Target, the antitoxin HicB from Spirochaetota: MLEYLSFIGEVDFDEGASTFYGKVINANILISFRGRTVEELVQSFHDVVDTYVEDCRQEGREPEKPYSGKITVRLEPTVHKRVAIKAASCKKSMNEYLAKLIERDTADLASACP

Starting design, a 72-residue minibinder: MKIDWEEVREYLRRKLKDFSEEEIERIIEEEKKFAEKFPDYPDPKKLYHTFPVPYPNGKYRFVSFIAPLKER

A model of the two together, with the target as the first chain:
């Protein structure tokens, strides 16, 4: 995984072409890049992301917000304690426990809101 | 939405004014193969993509372009 300006690039290798290639996975736009070496790939990734951001600026629109996978939540202290206890009982960090819980709850986007 | 290769071709002609039609078609053919590696995305309006632009000595450079997609 490559990261630049909060954009996450997933990388793979095409043996047939002997070329690394990648795409941005945390935005709802088609951004792709490639390179024959790691150095070329990284430069290509930075360049295409810069191109996207500049295109948005010239059109007077905001770049689509990248989903980094990091959020900050504020919990009531008693809830925070219960999360810690629950996670420990499952042999997970609080982060692992919360991530799995959120993943499960959001798997059906048509379901009712909590 | 699918990539409109005719629009991409016209875009590359404008951006790569010093390249022949044969060179532009070669770039397009390589891009068609490359594009097969990506699933279709819902209705993107532009393609933010690196293209394999050949040098005179037979080497390639990957150049970032903004290619429009067909809009109906």
């Amino acid at each position: 995984m490559l990261e630049y300006l909060s954009f996450i690039g997933e990388v793979d290798f095409d043996e047939g072409a002997s070329t690394f290639y990648g795409k941005v996975i945390n935005a709802n736009i088609l951004i792709s890049f490639r390179g024959r070496t790691v150095e070329e790939l990284v430069q290509s990734f930075h360049d295409v992301v810069d191109t996207y951001v500049e295109d948005c600026r010239q059109e007077g629109r905001e770049p689509e917000k990248p989903y980094s996978g990091k959020i900050t939540v504020r919990l009531e202290p008693t809830v925070h304690k219960r999360v810690a206890i629950k996670a420990a009982s499952c042999k997970k960090s609080m982060n692992e426990y919360l991530a799995k819980l959120i993943e499960r709850d959001t798997a059906d986007l048509a379901s009712a809101c909590p | 939405m699918k990539i409109d290769w005719e629009e991409v071709r016209e875009y590359l002609r404008r951006k790569l004014k010093d390249f022949s039609e044969e060179e532009i078609e070669r770039i397009i053919e390589e891009e068609k193969k490359f594009a097969e590696k990506f699933p279709d995305y819902p209705d993107p309006k532009k393609l933010y993509h690196t293209f394999p632009v050949p040098y005179p000595n037979g080497k390639y450079r990957f150049v970032s372009f903004i290619a429009p997609l067909k809009e109906r």

The site centers on a target strand running from I31 to G35, flanked by loop residues I29, L30 and R36. On one side lies a helix presenting E40, S44, D47, V48, T51, Y52, D55 and E59, with R61 just beyond it. On the other lie strand residues D14, T19, Y21 and K23. The binder pairs its first strand with the central target strand, rests its second strand against the target helix, and reaches the opposite side with its second helix.

The structures and all effects on binding come from a computer model, not from measurement. Each mutant is compared with the baseline, the best design up to that point, and changes always refer to binder residues.

## Mutant 1

E31Q + S64D reduces predicted binding. In the baseline, binder E31 forms a salt bridge with target R34, and S64 on the second strand rests against target T51. The mutant cannot be placed with confidence, so its contacts are unknown. Removing a charge partner or adding an acid near target D47 could each be responsible.

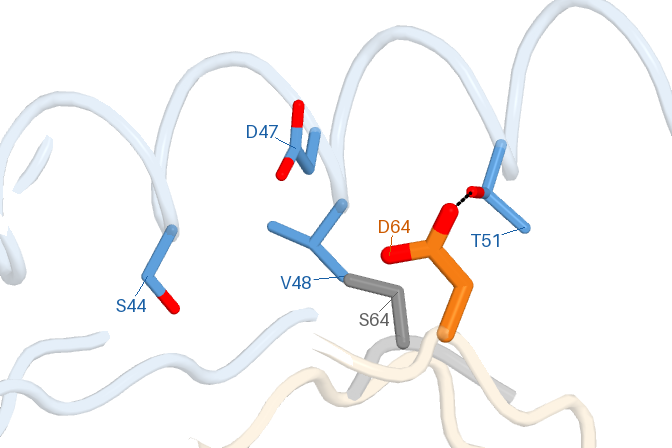
S64D near target S44, D47, V48 and T51, with the old side chain gray, the new one orange and target residues blue. In every panel, a dashed line is a polar contact in that particular model; the description keeps to bonds found in a majority of the models.

## Mutant 2

With L47F + Y48W, predicted binding is essentially unchanged, and the baseline is kept. Binder L47 originally touches target L30, while Y48 pairs with the target backbone, lies against I31 and Y52, and hydrogen-bonds to D55 and R61. F47 has no lasting contact and W48 only grazes target L30 and S32, although binder F38 now reaches L30. The contacts do not explain why these losses cost so little.

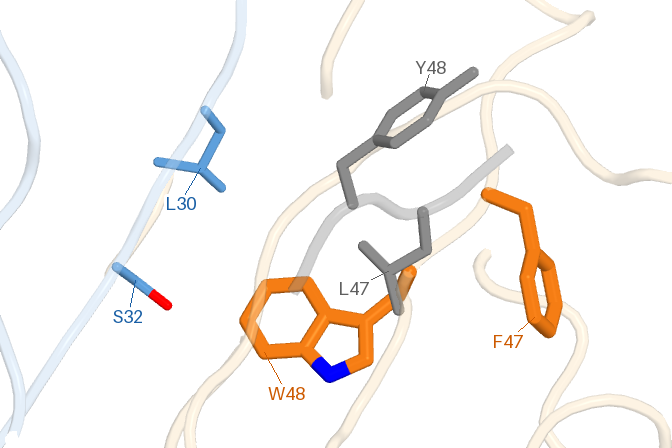
L47F + Y48W near target L30 and S32, with the old binder laid onto the new pose.

## Mutant 3

Predicted affinity falls with F38Y + S64M. Binder loop residue F38, which lies against target S32, gains a hydroxyl, and the small serine facing target T51 becomes a long methionine. No reliable pose results. Crowding at position 64 would fit both this mutant and the aspartate, but neither tests that position alone.

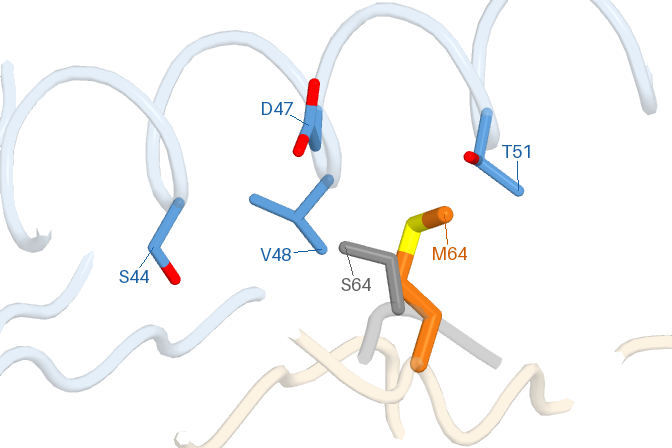
S64M beside target S44, D47, V48 and T51.

## Mutant 4

Y48F + S64E is predicted to impair binding. Phenylalanine keeps the ring of binder Y48 but lacks the hydroxyl available for hydrogen bonding near target D55 and R61. Glutamate places another larger side chain opposite target T51. The pose is again uncertain, and since the other S64 mutants share this problem, the missing hydroxyl need not be the cause.

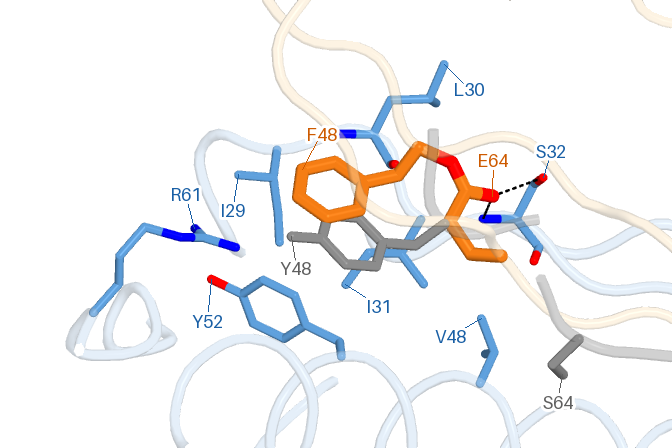
Y48F + S64E with target I29, L30, I31, S32, V48, Y52 and R61.

## Mutant 5

F51G + F62L gives much higher predicted affinity and becomes the baseline. Binder F51 only brushes target R34, so glycine gives up little. On the second strand, F62 touches target E40, whereas L62 also reaches Q43 and S44. Binder Y48 gains contact with target T51, and P52 with R36. Removing the bulky rings may let the strands settle closer to the target, though the two contributions cannot be separated.

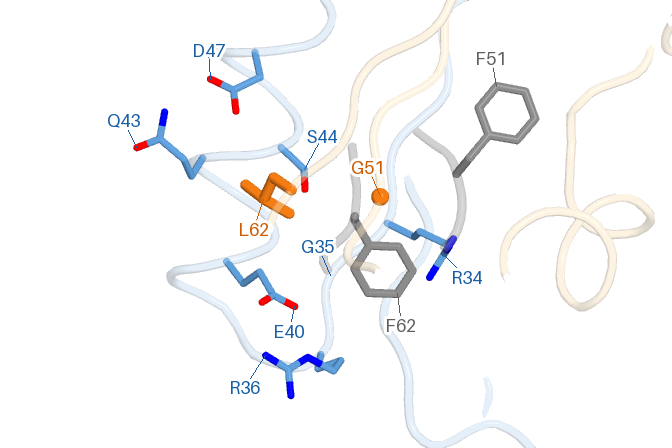
F51G + F62L with target R34, G35, R36, E40, Q43, S44 and D47.

## Mutant 6

Predicted binding is improved by P44V + T50A, and both changes are carried forward. In the binder loop, valine touches target L30 just as proline does. A50 keeps the backbone hydrogen bonds to target S32 and R34 and the packing against S44 and V48, but gives up threonine's contact with D47 and its hydrogen bond to the V48 backbone. The contacts show no obvious gain; a methyl group may simply fit more easily between the target's strand and helix.

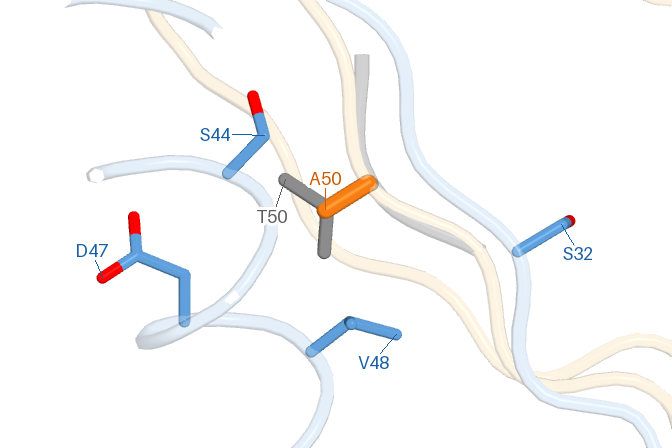
T50A among target S32, S44, D47 and V48.

## Mutant 7

With E31K + F34I, predicted affinity falls sharply. Both positions are on the binder's second helix. Lysine reverses the charge facing target R34 and loses the salt bridge, while isoleucine still touches R34 but lacks phenylalanine's reach to target T19. Binder K37 also leaves target Y21, and H49 loses its hydrogen bond to the target S32 backbone. The helix appears to sit less securely.

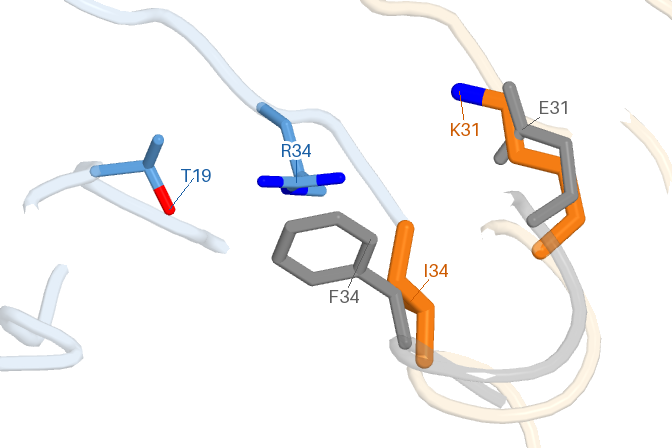
E31K + F34I near target T19 and R34.

## Mutant 8

L47R + Y48R greatly reduces predicted binding. These first-strand residues normally cover a largely nonpolar patch, binder L47 on target L30 and Y48 on target I29, I31 and Y52. The mutant has no dependable pose. Burying charged groups there, close to target R61, would plausibly be costly despite the nearby acid D55.

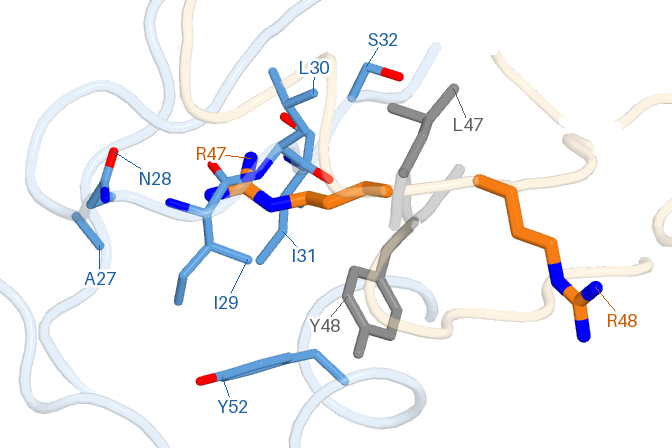
L47R + Y48R, laid onto the earlier design's pose, with target A27, N28, I29, L30, I31, S32 and Y52.

## Mutant 9

Predicted affinity is lower for L12F + L69P. Position 12, in the binder's first helix, makes no persistent target contact with either residue, and proline loses only the glancing contact of L69 with target L30. Yet binder Y41 and Y48 both lose target I29, suggesting an indirect effect through the binder's shape.

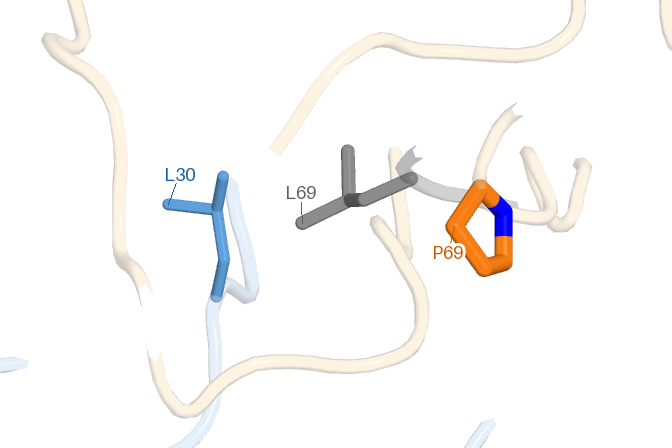
L69P near target L30.

## Mutant 10

E31Y + K46R is predicted to impair binding severely. Tyrosine loses the salt bridge to target R34. Arginine keeps the positive charge of binder K46 but not its salt bridges to target D55 and E59. Binder E30 takes over the pairing with R34, while H49 loses its bond to the target S32 backbone. The pose seems to shift, so arginine itself may not be at fault.

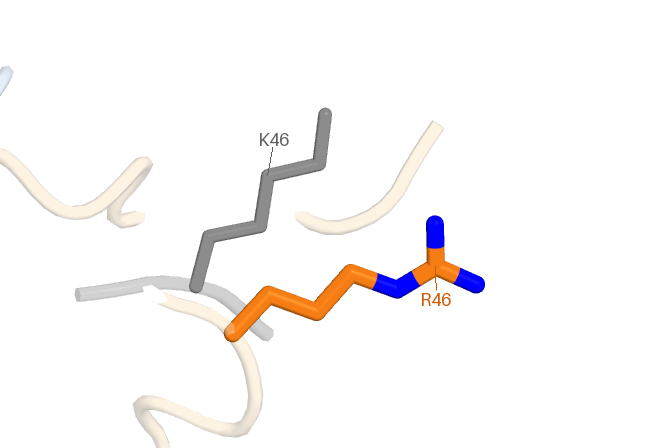
K46R, with the old binder laid onto the new pose and no target residue close enough to be drawn.

## Mutant 11

For K37H + Y48A, predicted binding is reduced. On the binder's second helix, histidine replaces lysine's salt bridge to target D14 with a hydrogen bond and no longer touches target Y21. A48 retains the backbone pairing with target L30 and S32 but none of tyrosine's side-chain contacts. Strand pairing can therefore persist without the ring, though the thinner interface probably contributes to the decline.

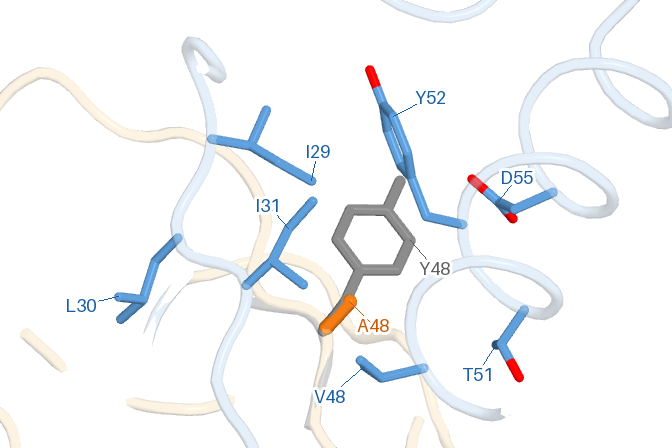
Y48A with target I29, L30, I31, V48, T51, Y52 and D55.

## Mutant 12

E31V + Y48W lowers predicted affinity. Valine merely skims target R34, with no salt bridge. W48 keeps the backbone pairing and lies against target T51 and Y52, but loses I29, I31 and the hydrogen bonds to D55 and R61. Since tryptophan is tolerated in mutant 2, the lost acid is the likelier cause, although the baseline and accompanying change differ.

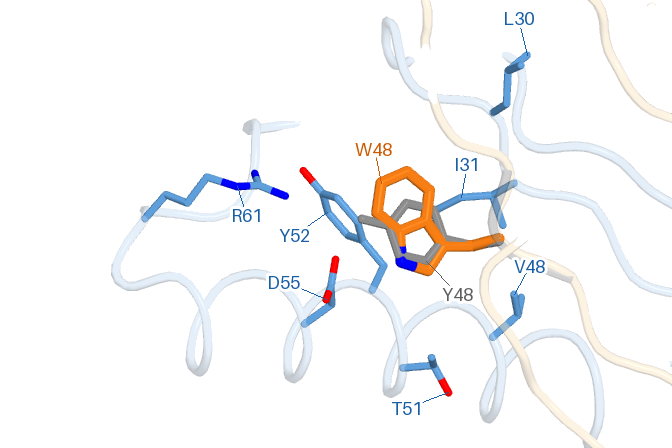
Y48W with target L30, I31, V48, T51, Y52, D55 and R61.

## Mutant 13

Predicted affinity rises with Y41E + L62I, which becomes the baseline. In the binder loop, glutamate keeps tyrosine's contact with target L30, loses I29 and forms no salt bridge. L62 touches target E40 and Q43 in the preceding baseline, while I62 extends along that helix to S44 and D47. Isoleucine's branched shape suits a strand and may fit this surface better, but its effect is not isolated.

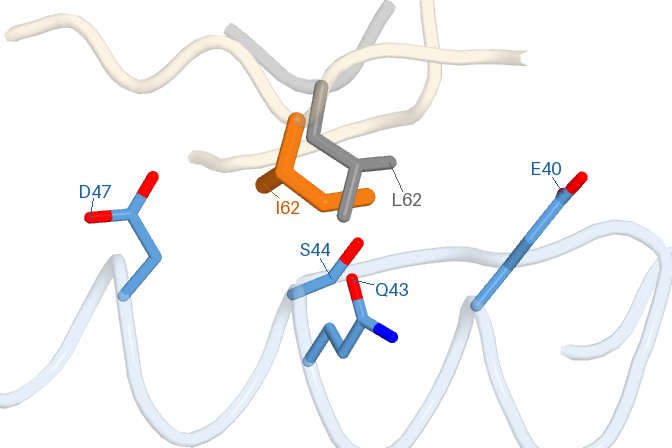
L62I against target E40, Q43, S44 and D47.

## Mutant 14

K37F + P39N brings a large drop in predicted affinity. Phenylalanine still lies against target Y21 but cannot replace the salt bridge to D14. Binder P39 nestles against target K23, L30 and S32, whereas asparagine holds none of them. The loss of a charge pair and of a rigid, nonpolar loop residue may both matter.

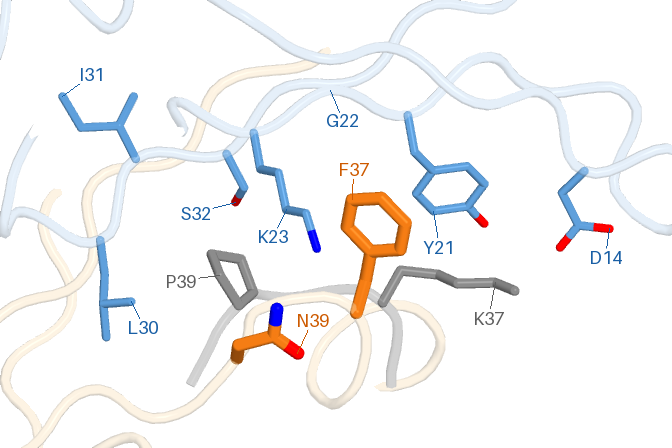
K37F + P39N with target D14, Y21, G22, K23, L30, I31 and S32.

## Mutant 15

Predicted binding is strongly reduced by E31Q + P54F. Glutamine offers target R34 a hydrogen bond in place of the salt bridge. F54, on the binder's first strand, reaches target R36, which proline does not, but binder P39 loses target K23, L30 and S32. The added contact apparently cannot offset the weaker charge interaction and the disturbed loop.

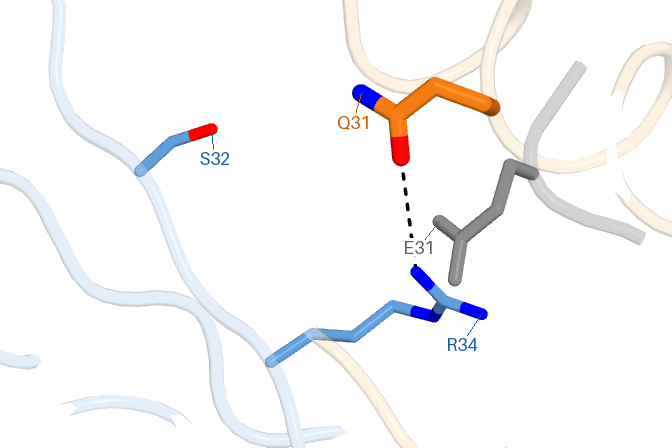
E31Q near target S32 and R34.

## Mutant 16

With H49L + V63N, predicted affinity is far lower. Binder H49 hydrogen-bonds to target S32 and its backbone and lies against F33; leucine cannot form those side-chain bonds and only brushes target L30 and S32. Position 63 has no stable target contact before or after, though asparagine could unsettle the binder's second strand. Binder F38 gains target Y21 and K23 while P39 loses its contacts, suggesting a rearranged loop.

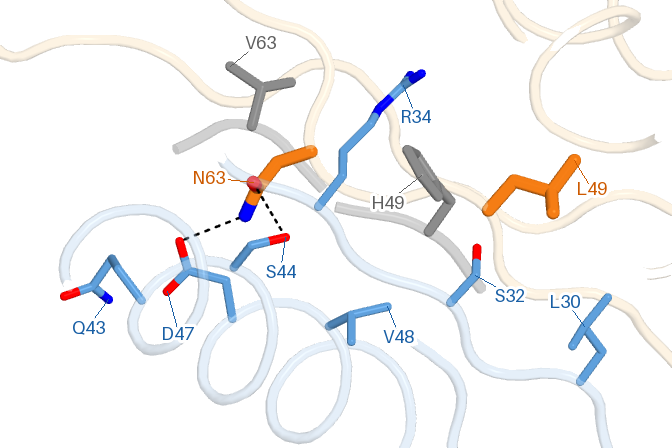
H49L + V63N with target L30, S32, R34, Q43, S44, D47 and V48.

## Mutant 17

E31N + F38L is predicted to impair binding. Asparagine, like glutamine, makes only a neutral hydrogen bond with target R34. Binder position 38 contacts the target lightly as either residue, but P39 loses target K23 and S32, and E41 loses target L30. F38 may therefore help support the neighboring loop.

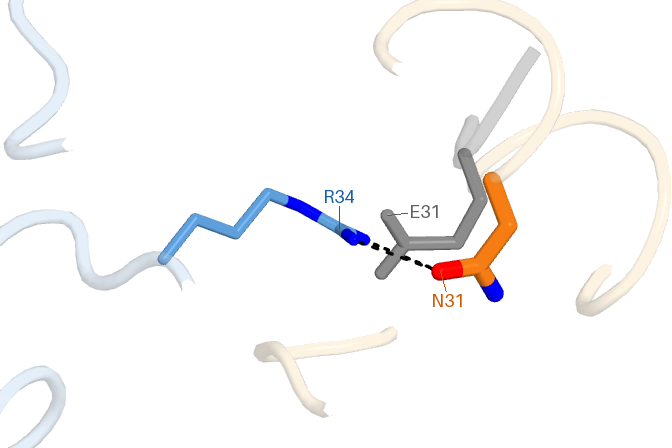
E31N beside target R34.

## What the target favors

The best design is mutant 13, which carries Y41E + P44V + T50A + F51G + F62I. Its modelled interface is confident, and its predicted binding is greatly improved over the start.

Final design: MKIDWEEVREYLRRKLKDFSEEEIERIIEEEKKFAEKFPDEPDVKKLYHAGPVPYPNGKYRIVSFIAPLKER

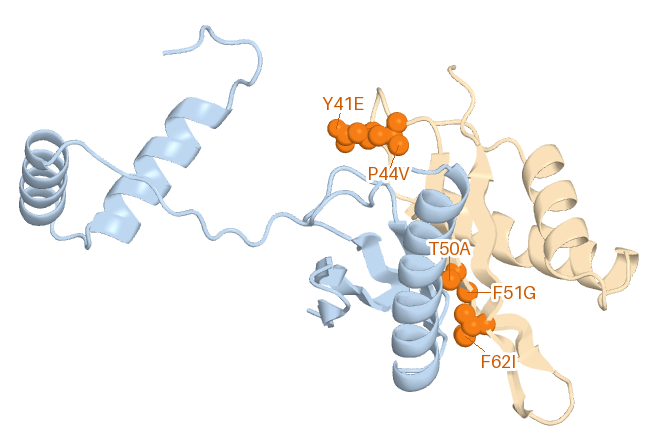
The whole final complex, with the target pale blue, the binder pale orange and side chains that differ from the start as orange spheres.

Because every mutant combines changes, preferences at single positions remain inferences. The predictions favor a binder strand paired through the backbone of positions 48 and 50 with target L30, S32 and R34. Along it, they favor an aromatic residue at 48, with tyrosine making the fullest contacts, a hydrogen-bonding histidine at 49, and small residues at 50 and 51 ahead of P52. Against the target helix, they favor a branched aliphatic residue at binder position 62 and serine at 64, with I66 resting on target T51 and D55.

Around this core, the predictions favor complementary charges: binder E31 for target R34, K37 for target D14, and K46 for target D55 and E59. The acid at 31 has the most consistent support, since every mutant replacing it has lower predicted affinity. Binder F34 covers target T19, Y21 and R34, while P39, V44 and L47 supply nonpolar contact around target L30.

The predictions argue against removing these charge pairs, placing arginines together at binder positions 47 and 48, enlarging position 64, or disturbing the loop around P39.